Review of a minibinder against a Flavobacteriales large polyvalent protein associated domain

The target was the large polyvalent protein associated domain-containing protein from Flavobacteriales.

Target sequence: MAYITKEEVQEIREKIKSKFPTKDGWKFSIKRENYSGVKIAILQGCVNFQNKAGYSIRPTKETHPYLQQIYSIANAGNHDNSDSMTDYFDVGWYVWLSVGSWDKEYKFLKK

Starting binder sequence: SFEALKQEIINLINEVERVLAERGHKLSPSQRRNAQRWLAANVAEFREAVREEGPLHFTEAHAESFLRELRSIFNRLQ

Computed backbone of the complex, before any changes:
């Protein structure tokens, strides 16, 4: 069963805000979701994220480095040992990463 | 089942589109435009994933997350 503690979410929040501080124009929404995952929305920043934010971003090496860094922080200490070919599912917690949300548009701070 | 989740998503997309058209004025103009943009982008990605044509791997967890976001919009406009 996927599960994340409030303490783990707080640690993720602190690490993200340390690398992307408010003084540099960054704003986030970071919440525990259904006890099983962390939901991270980037609400403001200095980068034009030209991605089609679907229901969750899963960064590749072609994804903007900042999205890669945020996702990596949220995944620290996580695991996913699932194998769909054998119906084996073993996920520590889910990470949902988005640029903005339906009710809060991402504010790109130019320059 | 995963097919049941896909059908539930399709149905709720239709309902969210309807309530945005009928009750979207309950949002500020900028919120309305953002919700419409968000919905259009995510519906497009969902359709690519269901047709197995895009780079996204659509999982049950992603389906559940998308469904929760759609319900959030729907409930906001009640």
């Amino acid at each position: 069963m996927a599960y994340i503690t409030k303490e783990e979410v707080q640690e993720i929040r602190e690490k993200i805000k340390s690398k992307f501080p408010t003084k540099d124009g960054w704003k986030f929404s970071i919440k525990r979701e259904n006890y099983s995952g962390v939901k991270i929305a980037i609400l403001q920043g200095c980068v034009n994220f030209q991605n089609k934010a679907g229901y969750s971003i899963r960064p590749t090496k072609e994804t903007h480095p900042y999205l890669q860094q945020i996702y990596s922080i949220a995944n620290a200490g996580n695991h996913d040992n699932s194998d769909s070919m054998t119906d084996y599912f073993d996920v520590g917690w889910y990470v949902w990463l988005s640029v903005g949300s339906w009710d809060k548009e991402y504010k790109f701070l130019k320059k | 089942s995963f097919e049941a989740l896909k059908q539930e998503i399709i149905n709720l997309i239709n309902e969210v589109e309807r309530v945005l058209a009928e009750r979207g004025h309950k949002l500020s103009p900028s919120q309305r435009r953002n919700a419409q943009r968000w919905l259009a982008a995510n519906v497009a990605e969902f359709r690519e994933a269901v047709r197995e044509e895009g780079p996204l791997h659509f999982t049950e967890a992603h389906a559940e997350s998308f469904l929760r976001e759609l319900r959030s919009i729907f409930n906001r406009l009640q």

All structures and effects on binding were computed by a structure prediction model, so they are presumably fair estimates but not measurements.

Design 1. With p.His62Met and p.Phe66Ile, the binder ranked far worse than the starting design, which remained the parent. Both original helix 3 residues had only grazed target Tyr55. The edited binder could not be placed confidently, a larger effect than such light contacts explain.

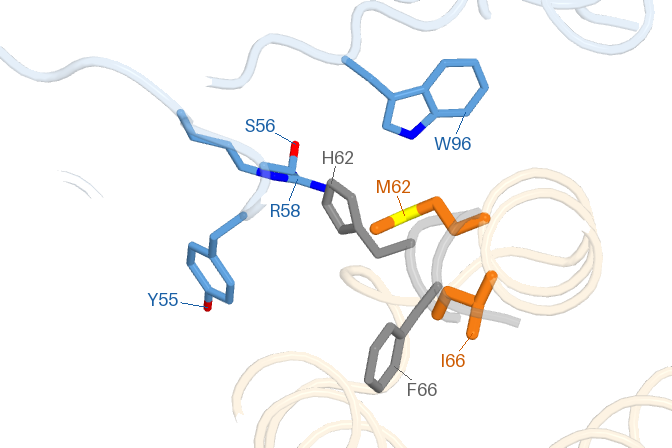
Edits p.His62Met and p.Phe66Ile, with old side chains gray, new ones orange, and target Tyr55, Ser56, Arg58 and Trp96 blue. Throughout, dashed lines are the polar contacts of just the one model drawn; some don't hold up in repeat predictions, and the text doesn't count them.

Design 2. The loop edits p.Leu56Ile and p.Phe58Asp gave a predicted gain and were carried forward. Both old residues had brushed target Tyr55. Ile56 made no lasting contact, but Asp58 formed a salt bridge with target Arg58, a plausible source of the gain. Elsewhere, binder Ser65 hydrogen-bonded to target Glu33, binder Glu69 drew near that like charge, and binder Arg68 settled against target Asn34.

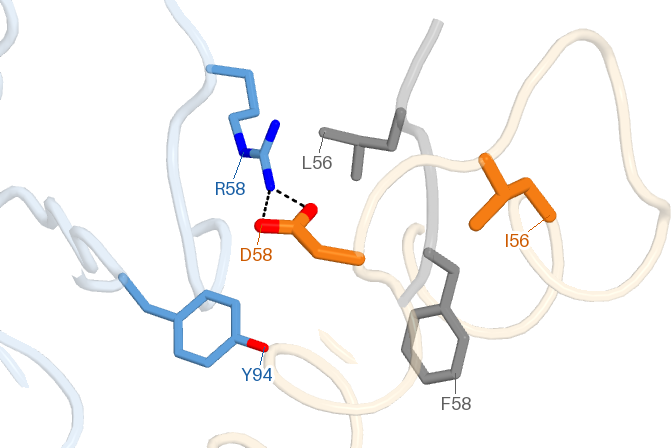
Edits p.Phe58Asp and p.Leu56Ile with target Arg58 and Tyr94, the old binder overlaid on the new pose.

Design 3. Combining p.Arg33Met with p.Arg76Glu caused a large predicted loss, and the parent stayed. Binder position 33 had no stable contact before or after, while Glu76 lay against target Trp102 as arginine had. However, the pose shifted, and binder Asn42 lost its hold on target Ala53, Gly54 and Tyr55. The more negative charge may have disfavored the earlier placement.

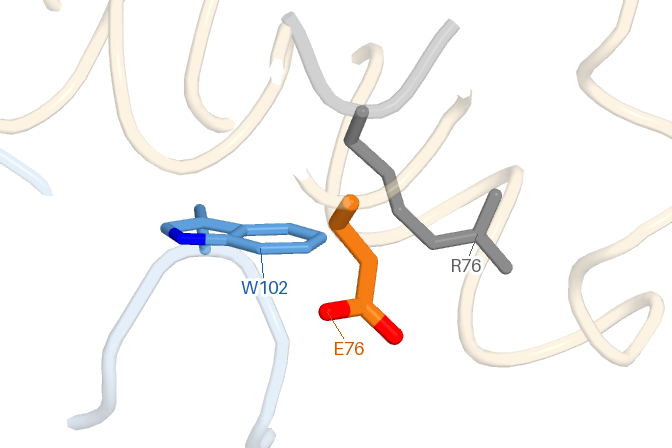
Edit p.Arg76Glu beside target Trp102.

Design 4. The pair p.Ser72Ile and p.Arg76Met underperformed badly in silico and was dropped. Both parent residues had rested on target Trp102 from helix 3, with Ser72 also hydrogen-bonding to it. No reliable pose emerged, perhaps because isoleucine added bulk and removed the hydroxyl, although the edits were not separated.

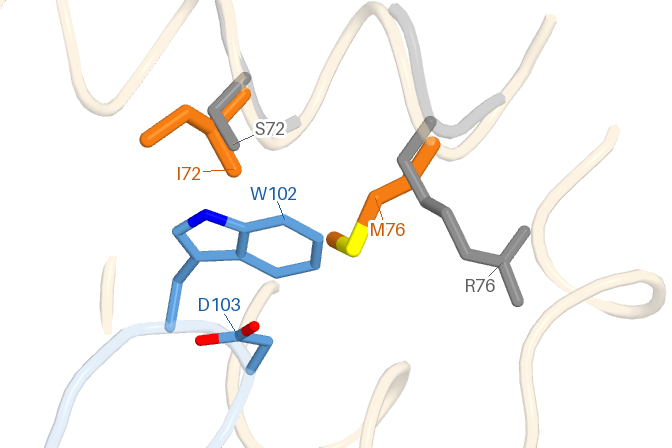
Edits p.Ser72Ile and p.Arg76Met, overlaid on the parent's pose, with target Trp102 and Asp103.

Design 5. After p.Asp58Leu and p.Ser65Lys, the modelled interface improved, making this the new parent. Leu58 gave up the salt bridge to target Arg58, and binder Arg68 stopped packing against target Glu33. On helix 3, Lys65 replaced serine's hydrogen bond to Glu33 with a salt bridge and lay along both that residue and target Trp96. Its charge and packing together probably outweighed those losses and the nearby positive charge of target Lys39.

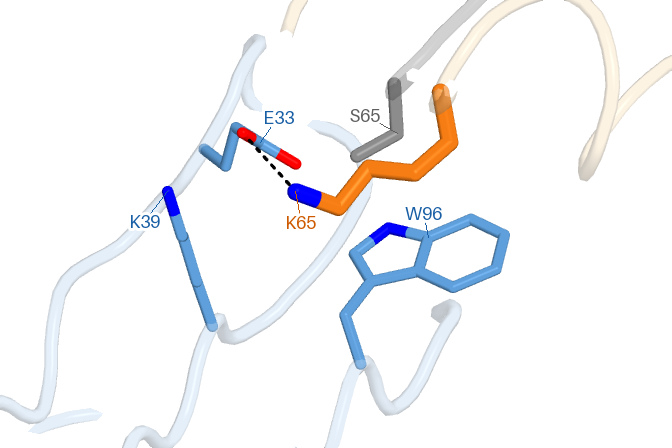
Edit p.Ser65Lys among target Glu33, Lys39 and Trp96.

Design 6. Introducing p.Ala35Ile and p.Ile56Pro left the ranking essentially unchanged, so neither was kept. Ile35 packed against target Trp102, which alanine had scarcely reached, and binder Pro56 and His62 both gained contact with target Arg58. These additions may have been offset as binder Arg68 left target Asn34 and binder Ser72 lost its hydrogen bond to target Trp102.

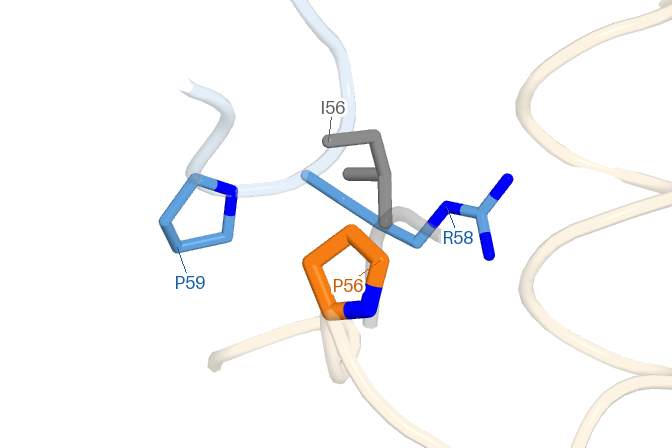
Edit p.Ile56Pro with target Arg58 and Pro59, the old binder overlaid on the new pose.

Design 7. Together, p.Pro55Met, p.Ile56Pro and p.Arg76Tyr were predicted to weaken binding greatly and were discarded. The parent's loop residues 55 and 56 had no persistent contacts, whereas its Arg76 lay on target Trp102. The new placement was uncertain. Moving the proline may have distorted the loop, but no single edit could be blamed.

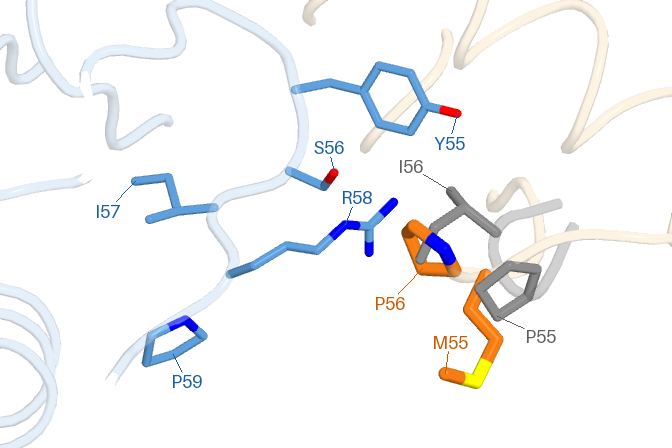
Edits p.Ile56Pro and p.Pro55Met near target Tyr55 through Pro59.

Design 8. The modelled interface deteriorated sharply with p.Glu45Gln and p.Glu69Met, leaving the parent in place. Binder Glu45, on helix 2, had leaned on target Tyr55, and binder Glu69, on helix 3, had paired with target Lys39. No dependable pose remained, possibly because that salt bridge mattered more than any repulsion from target Glu33.

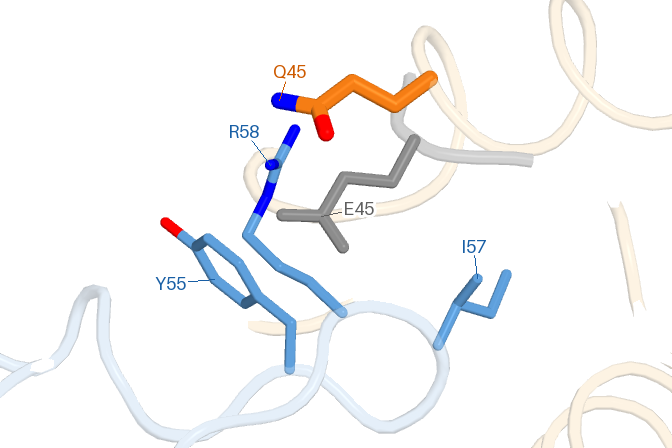
Edit p.Glu45Gln, overlaid on the parent's pose, with target Tyr55, Ile57 and Arg58.

Design 9. At the same positions, p.Glu45Lys and p.Glu69Leu ranked far worse and were rejected. Again the complex was uncertain. Leucine, like methionine, cannot form a salt bridge with target Lys39, which suggested a need for the acid, though binder position 45 changed both times.

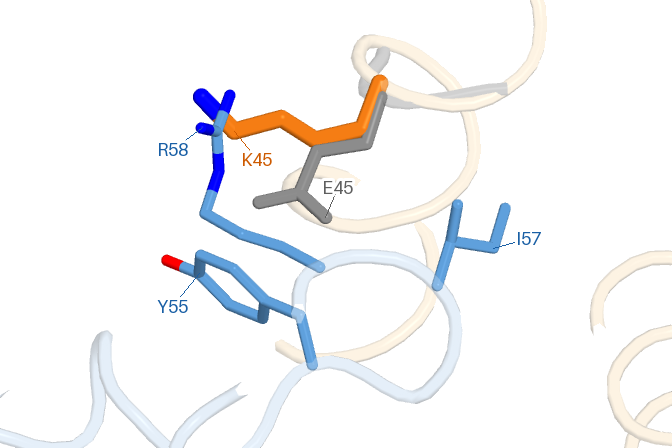
Edit p.Glu45Lys, overlaid on the parent's pose, with target Tyr55, Ile57 and Arg58.

Design 10. A binder carrying p.Gln31Leu, p.Ala35Ile and p.Arg76Tyr outperformed the parent in silico and replaced it. On helix 2, glancing contacts became packing, with Leu31 against target Asp103 and Ile35 against target Trp102. Tyr76 kept arginine's contact with that tryptophan. Binder His62 reached target Arg58, while binder Ser72 lost its hydrogen bond. Fuller nonpolar cover of the target's Trp102 loop probably helped, but credit belonged to the set, since Ile35 and Tyr76 had each appeared earlier in designs that brought no gain.

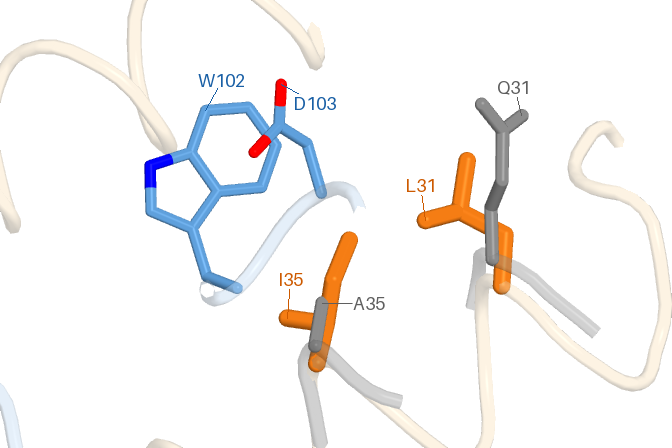
Edits p.Gln31Leu and p.Ala35Ile beside target Trp102 and Asp103.

Design 11. The edits p.Ile35Leu, p.Arg37Gln and p.Phe66Ile produced a large predicted loss and were not retained. Leu35 still met target Trp102, but Gln37 lacked arginine's hydrogen bond to the target Asn51 backbone, and Ile66 lost phenylalanine's packing against target Tyr55. Shorter reach at either position could be responsible. Binder Ser72 also left target Trp102, and new contacts elsewhere with target Ala53 and Tyr55 did not compensate.

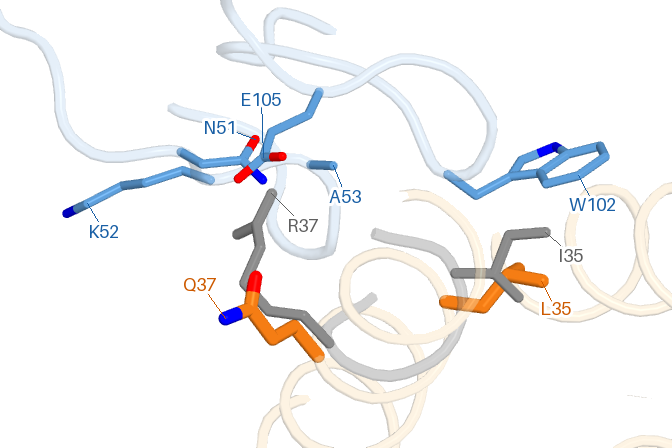
Edits p.Arg37Gln and p.Ile35Leu with target Asn51, Lys52, Ala53, Trp102 and Glu105.

Design 12. With p.Ile35Trp, p.Ala61Val and p.Ser72Met, the design severely underperformed in silico and was set aside. Binder Ile35 and Ser72 had both touched target Trp102, and binder Ala61 had sat against target Tyr94. Every edit enlarged a residue already in contact, so crowding may explain why no trustworthy pose was found.

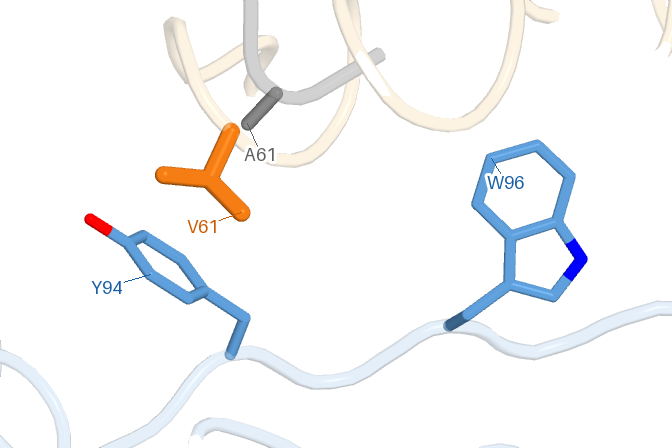
Edit p.Ala61Val beside target Tyr94 and Trp96.

Design 13. Making p.Lys65Arg and p.Tyr76Phe was predicted to weaken binding, and the parent stood. Arg65 kept the salt bridge to target Glu33 and contact with target Trp96, but traded packing on target Glu33 and Tyr55 for packing on the target's like-charged Lys39. Phe76 still met target Trp102, while binder His62 left target Arg58. Arginine's broader tip perhaps fitted less well, though the missing tyrosine hydroxyl could also have mattered.

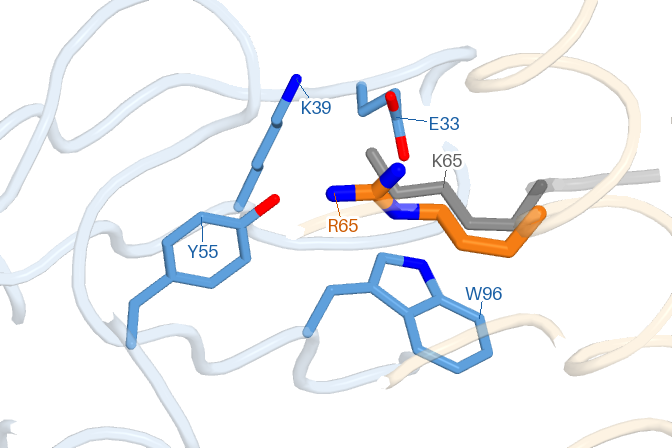
Edit p.Lys65Arg among target Glu33, Lys39, Tyr55 and Trp96.

Design 14. Under p.Arg37Leu, p.Asn42Val and p.Ile73Val, the modelled interface deteriorated greatly, and none was kept. Val42 and Val73 preserved packing on target Tyr55 and Trp102, respectively, but nonpolar Leu37 and Val42 could not hydrogen-bond to the target backbone at Asn51 and Ala53. Perhaps for that reason the binder shifted, losing contacts with target Tyr94, Asp103 and Glu105 as its Phe2 met target Ser84, Asp87 and Phe89.

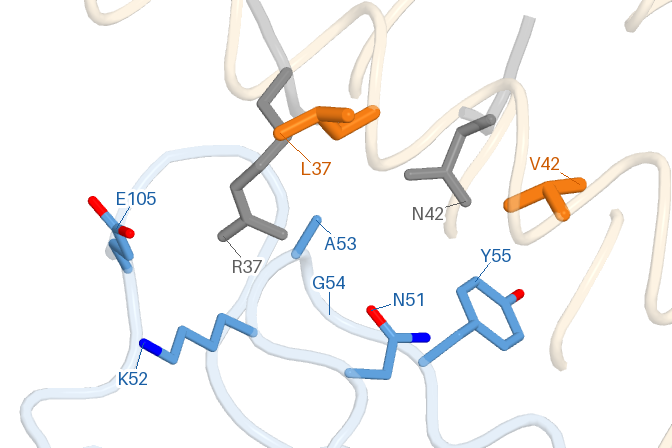
Edits p.Arg37Leu and p.Asn42Val with target Asn51 through Tyr55 and Glu105.

Design 15. Pairing p.Arg37His with p.Trp38Val brought a steep predicted loss, so the parent remained. Binder Arg37 and Trp38 had hydrogen-bonded to the target backbone at Asn51 and Ala53, and Trp38 had spanned target Tyr55 and Trp102. The smaller replacements gave no convincing pose, plausibly because they could not bridge those distances.

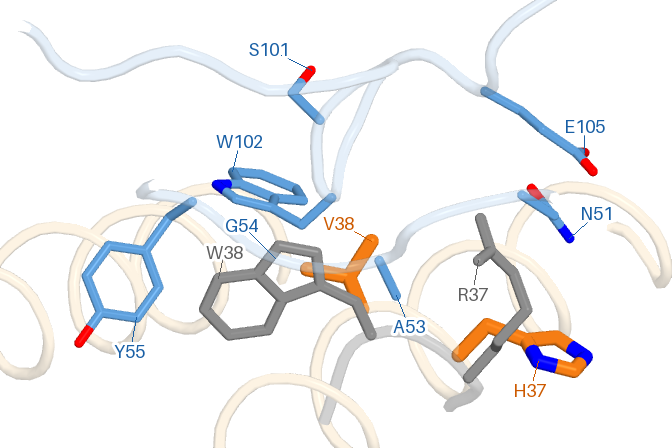
Edits p.Arg37His and p.Trp38Val, overlaid on the parent's pose, with target residues including Asn51, Ala53, Tyr55 and Trp102.

Design 16. The combination of p.Arg37Ser and p.Ser72Tyr ranked far worse and was not adopted. Ser37 lost the hydrogen bond to target Asn51, Tyr72 touched target Trp102 as serine had, and binder His62 parted from target Arg58. Every design replacing binder Arg37 fared much worse, suggesting that its long hydrogen-bond donor mattered, although it was never edited alone.

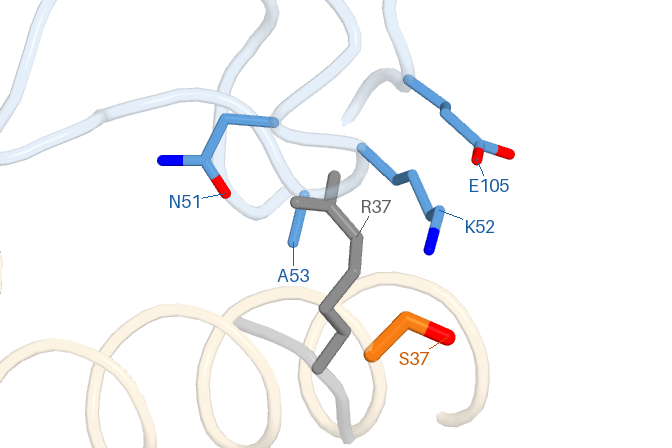
Edit p.Arg37Ser with target Asn51, Lys52, Ala53 and Glu105.

Design 10 was the best overall, ranking far better than the start with a confidently predicted interface. Its net edits were p.Gln31Leu, p.Ala35Ile, p.Leu56Ile, p.Phe58Leu, p.Ser65Lys and p.Arg76Tyr.

Final binder sequence: SFEALKQEIINLINEVERVLAERGHKLSPSLRRNIQRWLAANVAEFREAVREEGPIHLTEAHAEKFLRELRSIFNYLQ

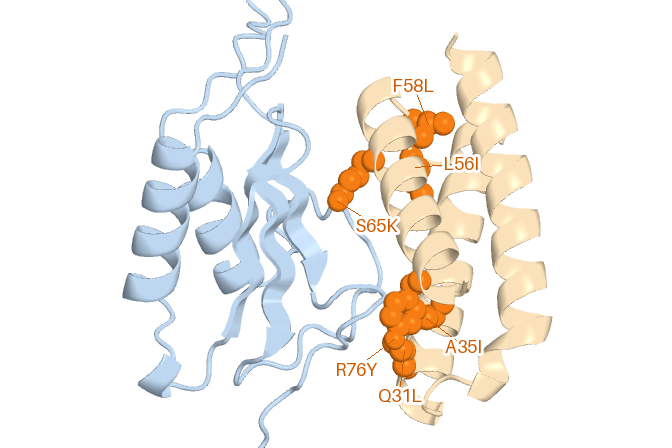
The final complex, with the target pale blue, the binder pale orange and side chains differing from the start as orange spheres.

The predictions favored a binder that enclosed target Trp102 with nonpolar and aromatic side chains (Ile35, Trp38, Ile73 and Tyr76) and a small Ser72, with Leu31 against target Asp103. On helix 2, they favored hydrogen-bonding side chains facing the target backbone: Asn34 for target Ser101 and Trp102, Arg37 for target Asn51, and Trp38 and Asn42 for target Ala53. On helix 3, the preferred arrangement put small Ala61 against target Tyr94, aromatic Phe66 against target Tyr55, and His62 among target Ser56, Arg58 and Trp96. Charges were complementary, with binder Lys65 and Arg68 paired to target Glu33 and binder Glu69 to target Lys39.

The predictions disfavored designs that shortened binder Arg37, Trp38 or Phe66, removed the acids at 45 and 69, enlarged Ser72, or placed arginine at 65 or glutamate at 76. Because every design combined edits, these preferences at single positions remain inferences.